Student: The target is a peptidase M41 domain-containing protein from Chryseobacterium, possibly just one domain of it: MTFIEKNIDEIRKIFFHELGHFIAYKFSSKDIEGFKIGEIKITKCPPCKNGFGGHITPILPADFDNKSRLSPERLAHSFTNNYFGCIFQILLTDSEQHLELCMQDYGQLDQRKVNDNLMSYQLISKTYDIADHFYGLCDNLRKENFDTLKNLDLEKLLSDTNEEISVNIDYLEKDSHSFIDSFHEIYHKQLKVLTEIISLKR

The starting binder is a nanobody: QVQLQESGGGLVQAGGSLRLSCAASGSLSRFFYLGWYRQAPGKQRELVAVIMPRSPVYADSVKGRFTISRDNAKNTVYLQMDSLRPEDTAVYYCNALDLSQGGSEYWGQGTQVTVSS

Predicted starting complex, target first:
Amino acid sequence: MTFIEKNIDEIRKIFFHELGHFIAYKFSSKDIEGFKIGEIKITKCPPCKNGFGGHITPILPADFDNKSRLSPERLAHSFTNNYFGCIFQILLTDSEQHLELCMQDYGQLDQRKVNDNLMSYQLISKTYDIADHFYGLCDNLRKENFDTLKNLDLEKLLSDTNEEISVNIDYLEKDSHSFIDSFHEIYHKQLKVLTEIISLKR
Amino acid sequence: QVQLQESGGGLVQAGGSLRLSCAASGSLSRFFYLGWYRQAPGKQRELVAVIMPRSPVYADSVKGRFTISRDNAKNTVYLQMDSLRPEDTAVYYCNALDLSQGGSEYWGQGTQVTVSS
């Protein structure tokens, strides 16, 4: 058995987490000029929880990397990305885990980014409103069919290179295209509401 | 198709109360978000209150004075407005959002609230 085959359950979980970020970035890239997706990698990390870590590397436009300059809409994109890793990990593994617990576990870095933005944009008073938006979104989405994503061919998408497992972005974009199109309406509807919540005056 | 019908608007003196109702032609349980917006003359439509899965969210200008609620058995959303001010004068709109694929955003026709000084 290959290394991937021996560890497939944990690798799938981490992949679904990064797939959630990929989906959020794909929608951000449609709305924000200069936004691209570079790489998705799964790192072999014996000291990490469960022996693996994942990351996705977006290419950001220059004006997006200054947190003090993000509009409420751009903040909504950023918050959505931070939560979508855990959301899709939960949905695609059919987990009964509450999203808050995932954000304190697999999503620790994502939760840190959420907290940093809440502080930087003086949104601490809205902490629970923003979190409840995503808790409700996750629960609402449990009713949807995700078989297209659950059945992605990992042999085709993943390459083991000794130090890490790389994801073929071109194949992922091709194989996820129909889901991305079908999810577009839901993404933008939730983004509009989240933008309104962020925009409410103190 | 879901239809939303607002009622309960009218003229009231400052410090008074009104209760707005929004009757839906279908089950409220299908909606992800239910809310109230308002638009004063010459101003943009603004969010007043929305029902979140766990707790409602309010605009700061109405927090502590307005209460949004729902009655699923009657398919009705309410906005209880207390301690009304002239600045609350606006057309109030009911809004419902269905996140499911093929779902829609629905708006009522609006109900006028006028607060005299």

Where do they meet?

Tutor: On a mostly helical surface spanning target residues Y128 to E144 and E185 to R202. Numbering is sequential along each chain, with no antibody scheme. The binder's F32 and Y33 in CDR1 and M52 in CDR2 gather around target H133, its R54 forms a salt bridge with target D132, and its L97 in CDR3 rests against target K189. All structures and shifts in binding here are computed, not measured.

Student: Each trial starts from the best design so far, the template. What does S104→Q in CDR3 do?

Tutor: It is predicted to be harmless, with no real gain, so the template stays. Serine grazes target K189, while glutamine finds no lasting partner. Elsewhere, some contacts form and others lapse.

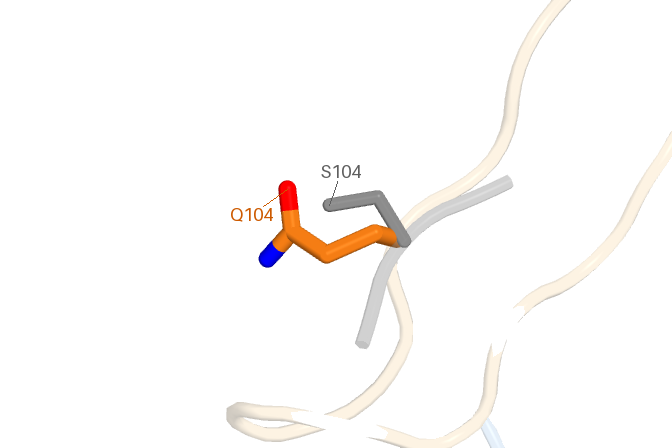
S104→Q, with the old binder laid onto the new pose, the old side chain gray and the new orange; target residues, blue in close-ups, are too distant to be drawn here. Throughout, dashed lines are the polar contacts of just the one model drawn; a bond that most other predictions lack is treated as absent in the text.

Student: What about Y58→W + L97→S + E105→D?

Tutor: The calculation strongly disfavors the set. In the template, L97 lies against target K189, while Y58 in CDR2 and E105 in CDR3 only brush target L200 and K192, respectively. The variant cannot be placed reliably. Losing leucine's nonpolar bulk may matter, but no change is isolated.

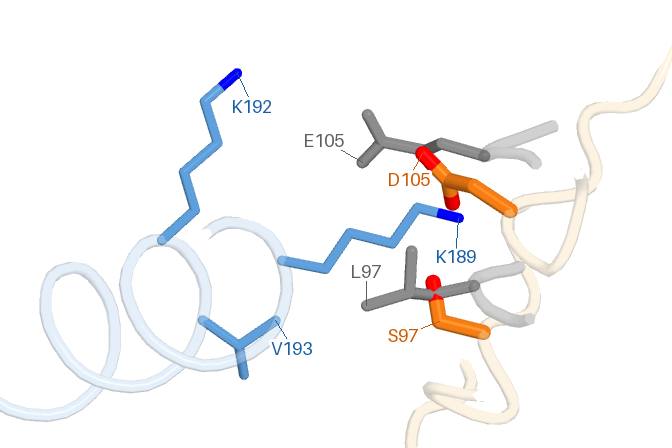
E105→D + L97→S, with target K189, K192 and V193.

Student: And F32→R + R54→P + L97→S?

Tutor: This is predicted to be very harmful. It removes the ring lying on target H133, G136, L137 and N140, the salt bridge to target D132, and the leucine against target K189. No dependable pose emerges, and any of these losses could contribute.

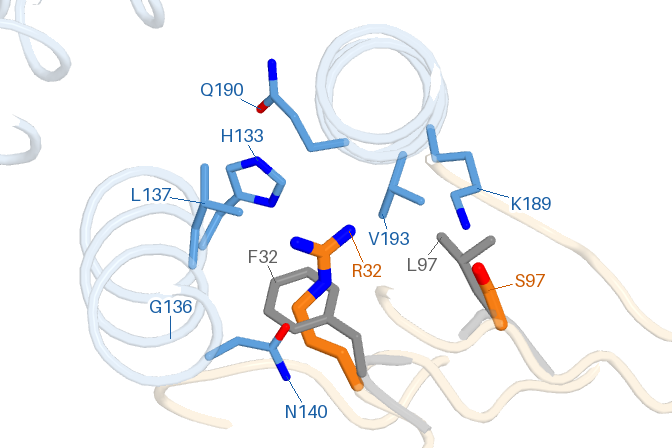
F32→R + L97→S laid onto the template's pose, with target H133, G136, L137, N140 and K189.

Student: How does A59→N + S100→M + G103→W fare?

Tutor: It is heavily disfavored. The original residues make only glancing contact: A59 in CDR2 with target L200, and in CDR3, S100 with target E144 and G103 with target E185 and K189. Every replacement is larger, so crowding is plausible, but the modelled complex is too uncertain to show it.

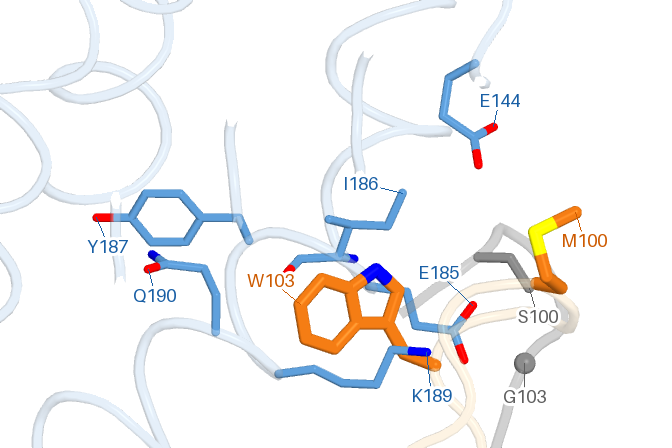
G103→W + S100→M laid onto the template's pose, with target E144, E185, I186 and K189.

Student: What does F32→Y do?

Tutor: The calculation disfavors it. Phenylalanine lies along the target helix at H133, G136, L137 and N140, where glycine's lack of a side chain lets a ring come close. Tyrosine adds a hydroxyl that may lack room or a partner there, though its placement is unresolved.

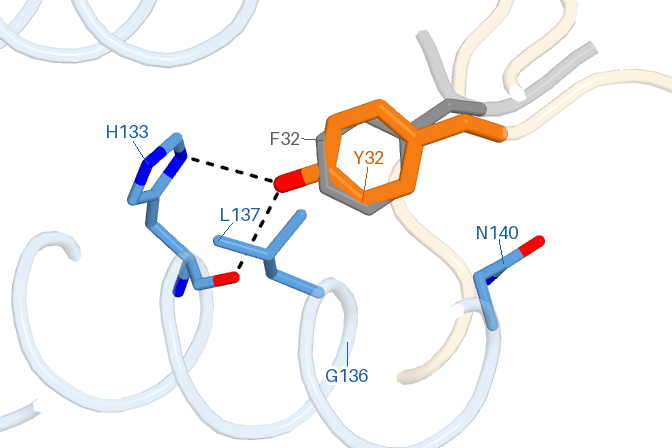
F32→Y, with target H133, G136, L137 and N140.

Student: And L99→Y in CDR3?

Tutor: It is predicted to do considerable harm. Leucine lightly touches target L137, N140 and I186, a partly nonpolar patch between helices. The variant has no trustworthy pose, but a larger, rigid ring may fit that space poorly.

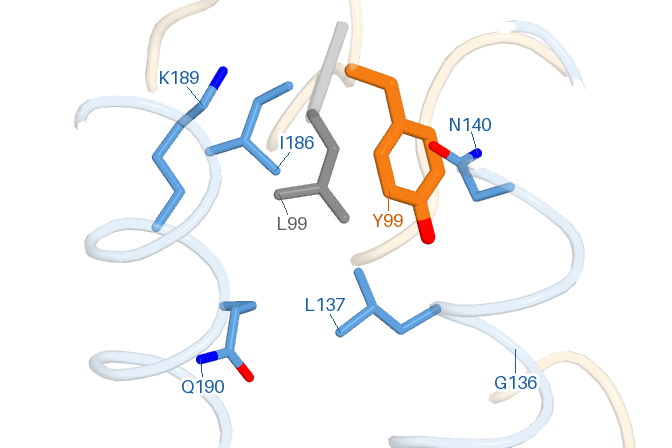
L99→Y laid onto the template's pose, with target L137, N140, I186 and Q190.

Student: What about M52→Y in CDR2?

Tutor: That is predicted to be harmful. Flexible methionine fits against target D132, H133 and I197. Tyrosine may be too broad for the same spot, although its contacts cannot be assigned with confidence.

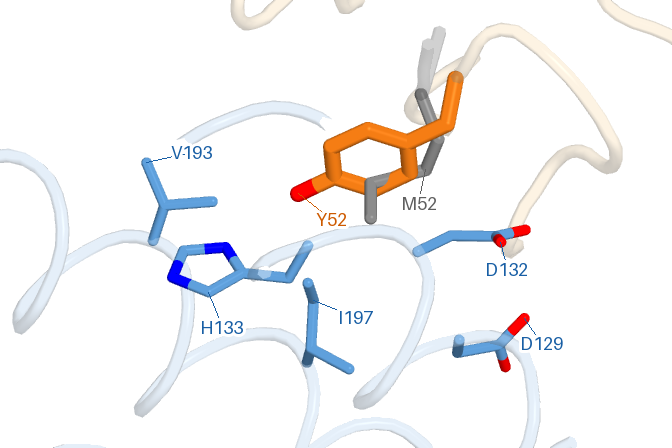
M52→Y, with target D132, H133, V193 and I197.

Student: How does L99→K come out?

Tutor: Strongly disfavored, and with no settled pose. Lysine would bring a charge to where leucine skims target L137 and I186, and burying an unpaired charge is costly. Together with the tyrosine result, this suggests a preference for a moderately sized nonpolar side chain.

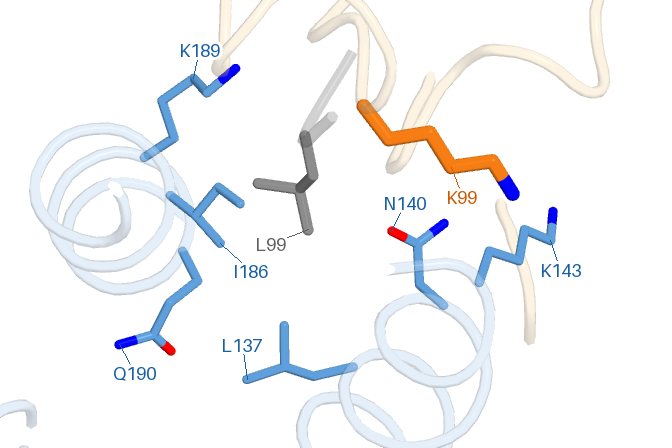
L99→K laid onto the template's pose, with target L137, N140, K143, I186 and K189.

Student: What happens with Y33→N in CDR1?

Tutor: The change is predicted to be very harmful. In this template, tyrosine hydrogen-bonds to target H133 and presses against both it and V193. Asparagine is probably too short to do the same, though the variant's position is uncertain.

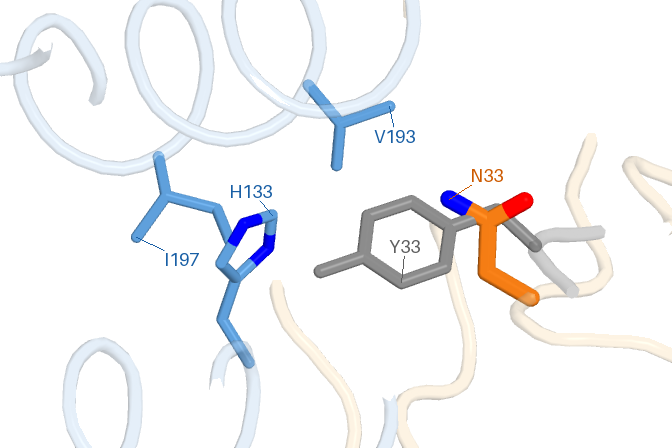
Y33→N, with target H133, V193 and I197.

Student: And F32→N?

Tutor: The calculation disfavors it sharply. A small polar amide replaces the ring covering target H133, G136, L137 and N140, and no reliable arrangement is found. Since tyrosine costs less, I infer that the ring matters and is best left without a polar tip.

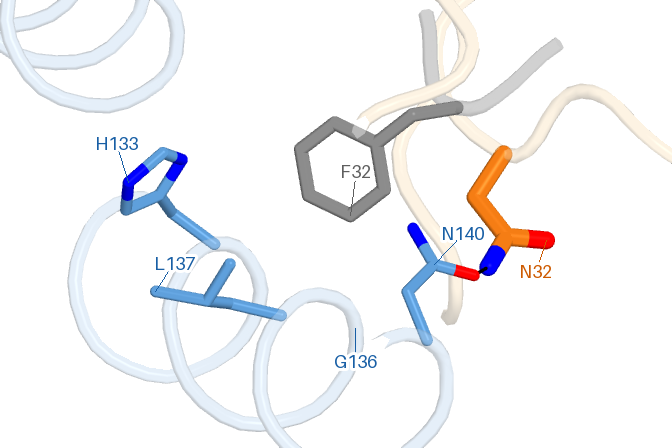
F32→N, with target H133, G136, L137 and N140.

Student: What about Y33→Q?

Tutor: It is strongly disfavored. Glutamine reaches farther than asparagine but also lacks the flat face that tyrosine offers target H133 and V193. With no clear pose to inspect, I can only say that neither amide appears to replace tyrosine in this template.

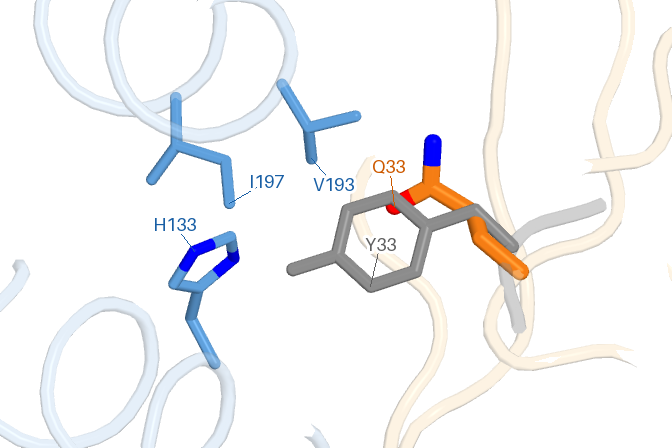
Y33→Q, with target H133, V193 and I197.

Student: How does M52→L + P53→A + P56→T, all in CDR2, fare?

Tutor: The combination is predicted to be helpful and becomes the template. L52 keeps methionine's contact with target I197 but gives up D132 and H133. Position 53 trades packing against target G136 for a backbone hydrogen bond to D132, and T56 grazes target D129, where proline had no steady contact. Binder S55 also gains a hydrogen bond to target D129, L99 settles against target I186, and Q101 makes a backbone hydrogen bond to target E144. Replacing proline frees a backbone NH and loosens the loop, which may suit these acidic residues, but the credit belongs to the whole set.

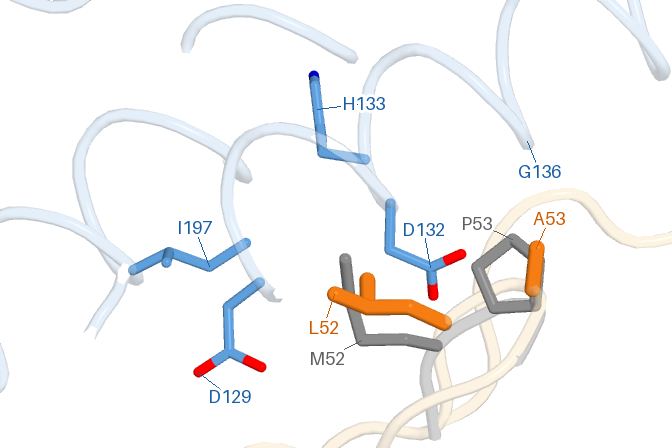
M52→L + P53→A, with target D129, D132, H133, G136 and I197.

Student: What does G103→A do in CDR3?

Tutor: The calculation favors it, and it is carried forward. Glycine hardly reaches target I186 and K189, whereas alanine nestles against both and E185. Binder E105 gains a salt bridge with target K189, although L99 stops packing against target N140. The added methyl probably fills a small gap and may steady the loop.

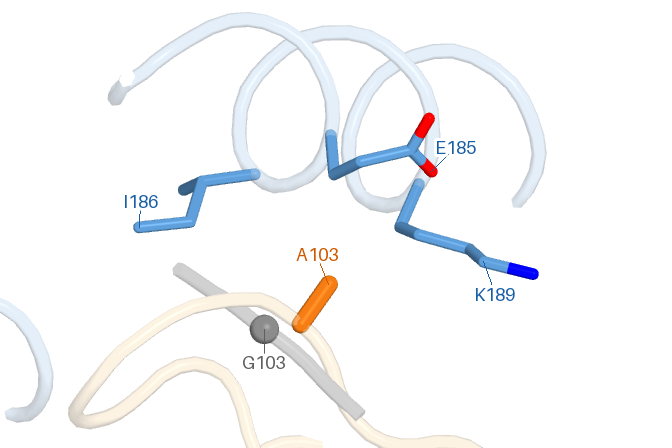
G103→A, with target E185, I186 and K189.

Student: And L97→A?

Tutor: It is predicted to be very harmful. Alanine still touches target K189, and contacts even appear, including a hydrogen bond from binder N95 to that lysine. But F32 loses target H133 and G136, and L52 loses target I197. Leucine's bulk may hold the binder at an angle that seats the other loops, which would also fit the poor results of both sets containing L97→S.

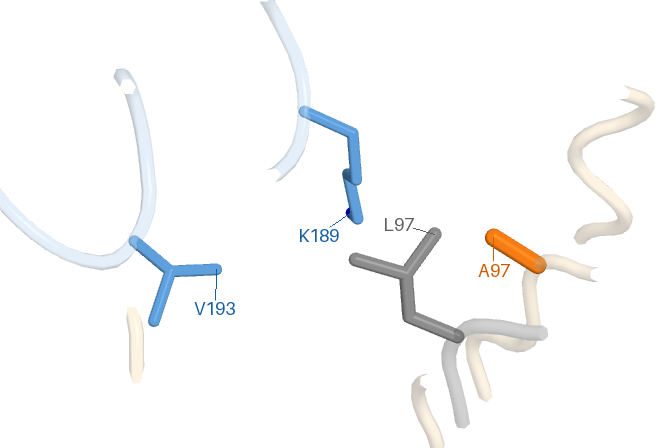
L97→A, with target K189 and V193.

Student: What happens with Y33→S?

Tutor: It is strongly favored and joins the template. By now tyrosine rests on target V193 without its earlier hydrogen bond to H133. Serine makes no lasting contact itself, but CDR2 gains packing: L52 against target H133, S55 against target D132 and V57 against target I197. Removing the ring may let that loop sit closer. Asparagine and glutamine replace a tyrosine that still bonds to H133, so the contrast could reflect the different template, serine's smaller size, or both.

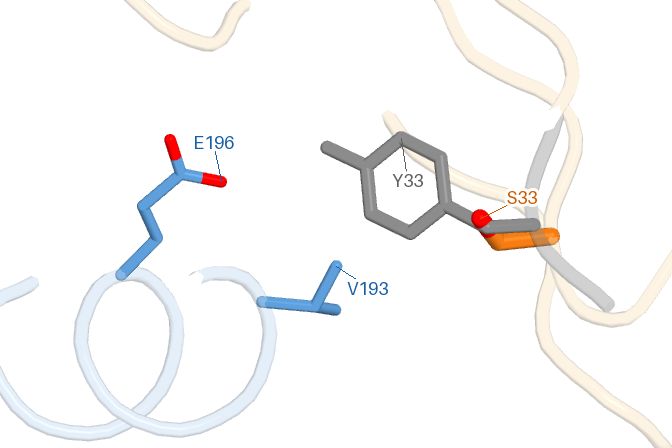
Y33→S, with target V193 and E196.

Student: How about S100→I in CDR3?

Tutor: The calculation disfavors it, so serine stays. S100 touches target N140 and K143 and makes a backbone hydrogen bond to N140; isoleucine keeps only the K143 contact. Some packing is gained elsewhere, but backbone hydrogen bonds vanish from binder R30 and L99 to target N140, and from binder G102 to target E144. The branched side chain may distort the loop that supports this network.

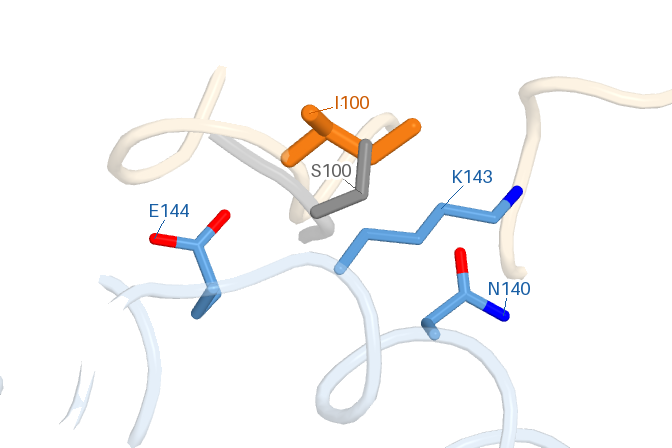
S100→I, with target N140, K143 and E144.

Student: And A53→P + V57→Y + Q101→G?

Tutor: Together they are predicted to be very harmful. Proline returns to target G136, giving up alanine's backbone hydrogen bond to D132. Y57 keeps valine's contacts with target D129 and I197 and adds L200, while G101 retains the backbone bond to target E144. Binder R54 finds new partners in target H98 and Y135, but it and S55 lose their backbone bonds to target D132, and S55 its bond to D129. Disruption of CDR2's hydrogen bonds is a likely cause, though no single change can be blamed.

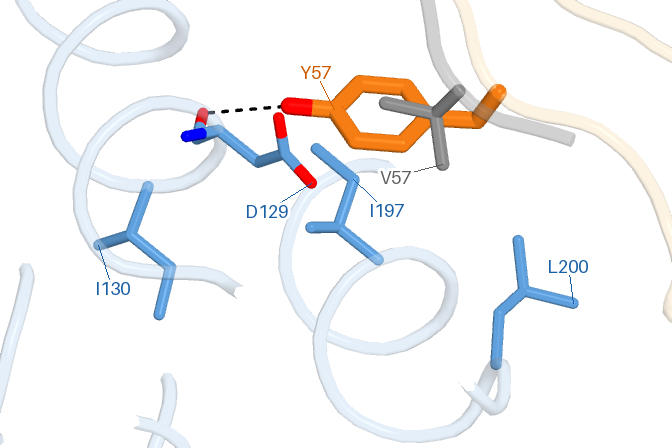
V57→Y, with target D129, I130, I197 and L200.

Student: What does Q101→K do?

Tutor: It comes out neutral in the calculation, leaving the template unchanged. Lysine keeps glutamine's backbone hydrogen bond to target E144, as glycine does, so that contact seems indifferent to the side chain. The added charge yields no salt bridge.

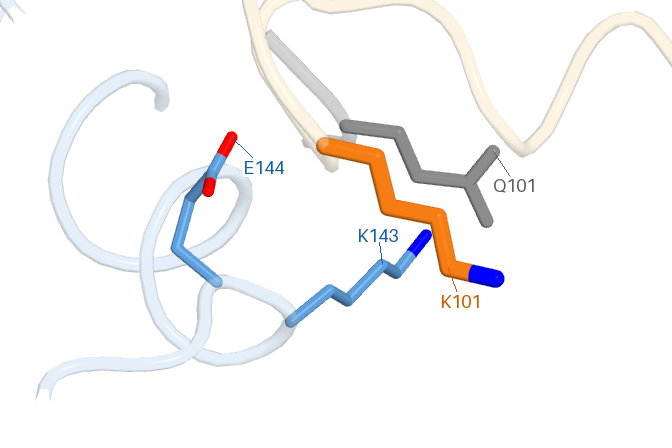
Q101→K, with target K143 and E144.

Student: Which design is best overall?

Tutor: The one carrying Y33→S + M52→L + P53→A + P56→T + G103→A. The calculation favors it greatly over the start and models its interface with confidence. Its sequence is: QVQLQESGGGLVQAGGSLRLSCAASGSLSRFFSLGWYRQAPGKQRELVAVILARSTVYADSVKGRFTISRDNAKNTVYLQMDSLRPEDTAVYYCNALDLSQGASEYWGQGTQVTVSS

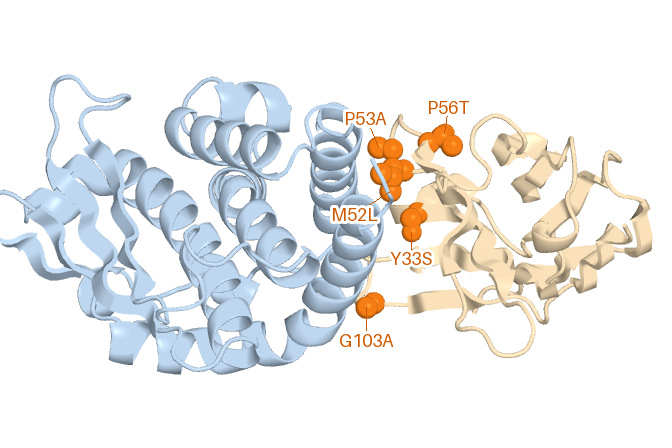
The whole final complex, with the target pale blue, the binder pale orange and the side chains that differ from the start as orange spheres.

Student: So what does this target want from a binder?

Tutor: The predictions favor nonpolar packing flanked by backbone hydrogen bonds. The packing comes from binder F32 against target H133, G136, L137 and V193, and from leucines at 52, 97 and 99 against target H133, K189 and I186, respectively. Binder V57 covers target I197, the small A103 fits against target E185 and I186, and the acidic E105 pairs with target K189.

On one flank, they favor a CDR2 without its prolines, with A53, R54 and S55 bonding to target D132, and S55 also to D129. On the other, binder R30 and residues 99 to 102 bond through the backbone to target N140 and E144, with serine preferred over isoleucine at 100. Serine is favored at 33 in the template with CDR2 and position 103 already changed, whereas amides there are disfavored in the starting one.

The predictions argue against polar groups at 32, tyrosine at 52, shrinking 97, tyrosine or lysine at 99, and gaining packing at the expense of those backbone hydrogen bonds.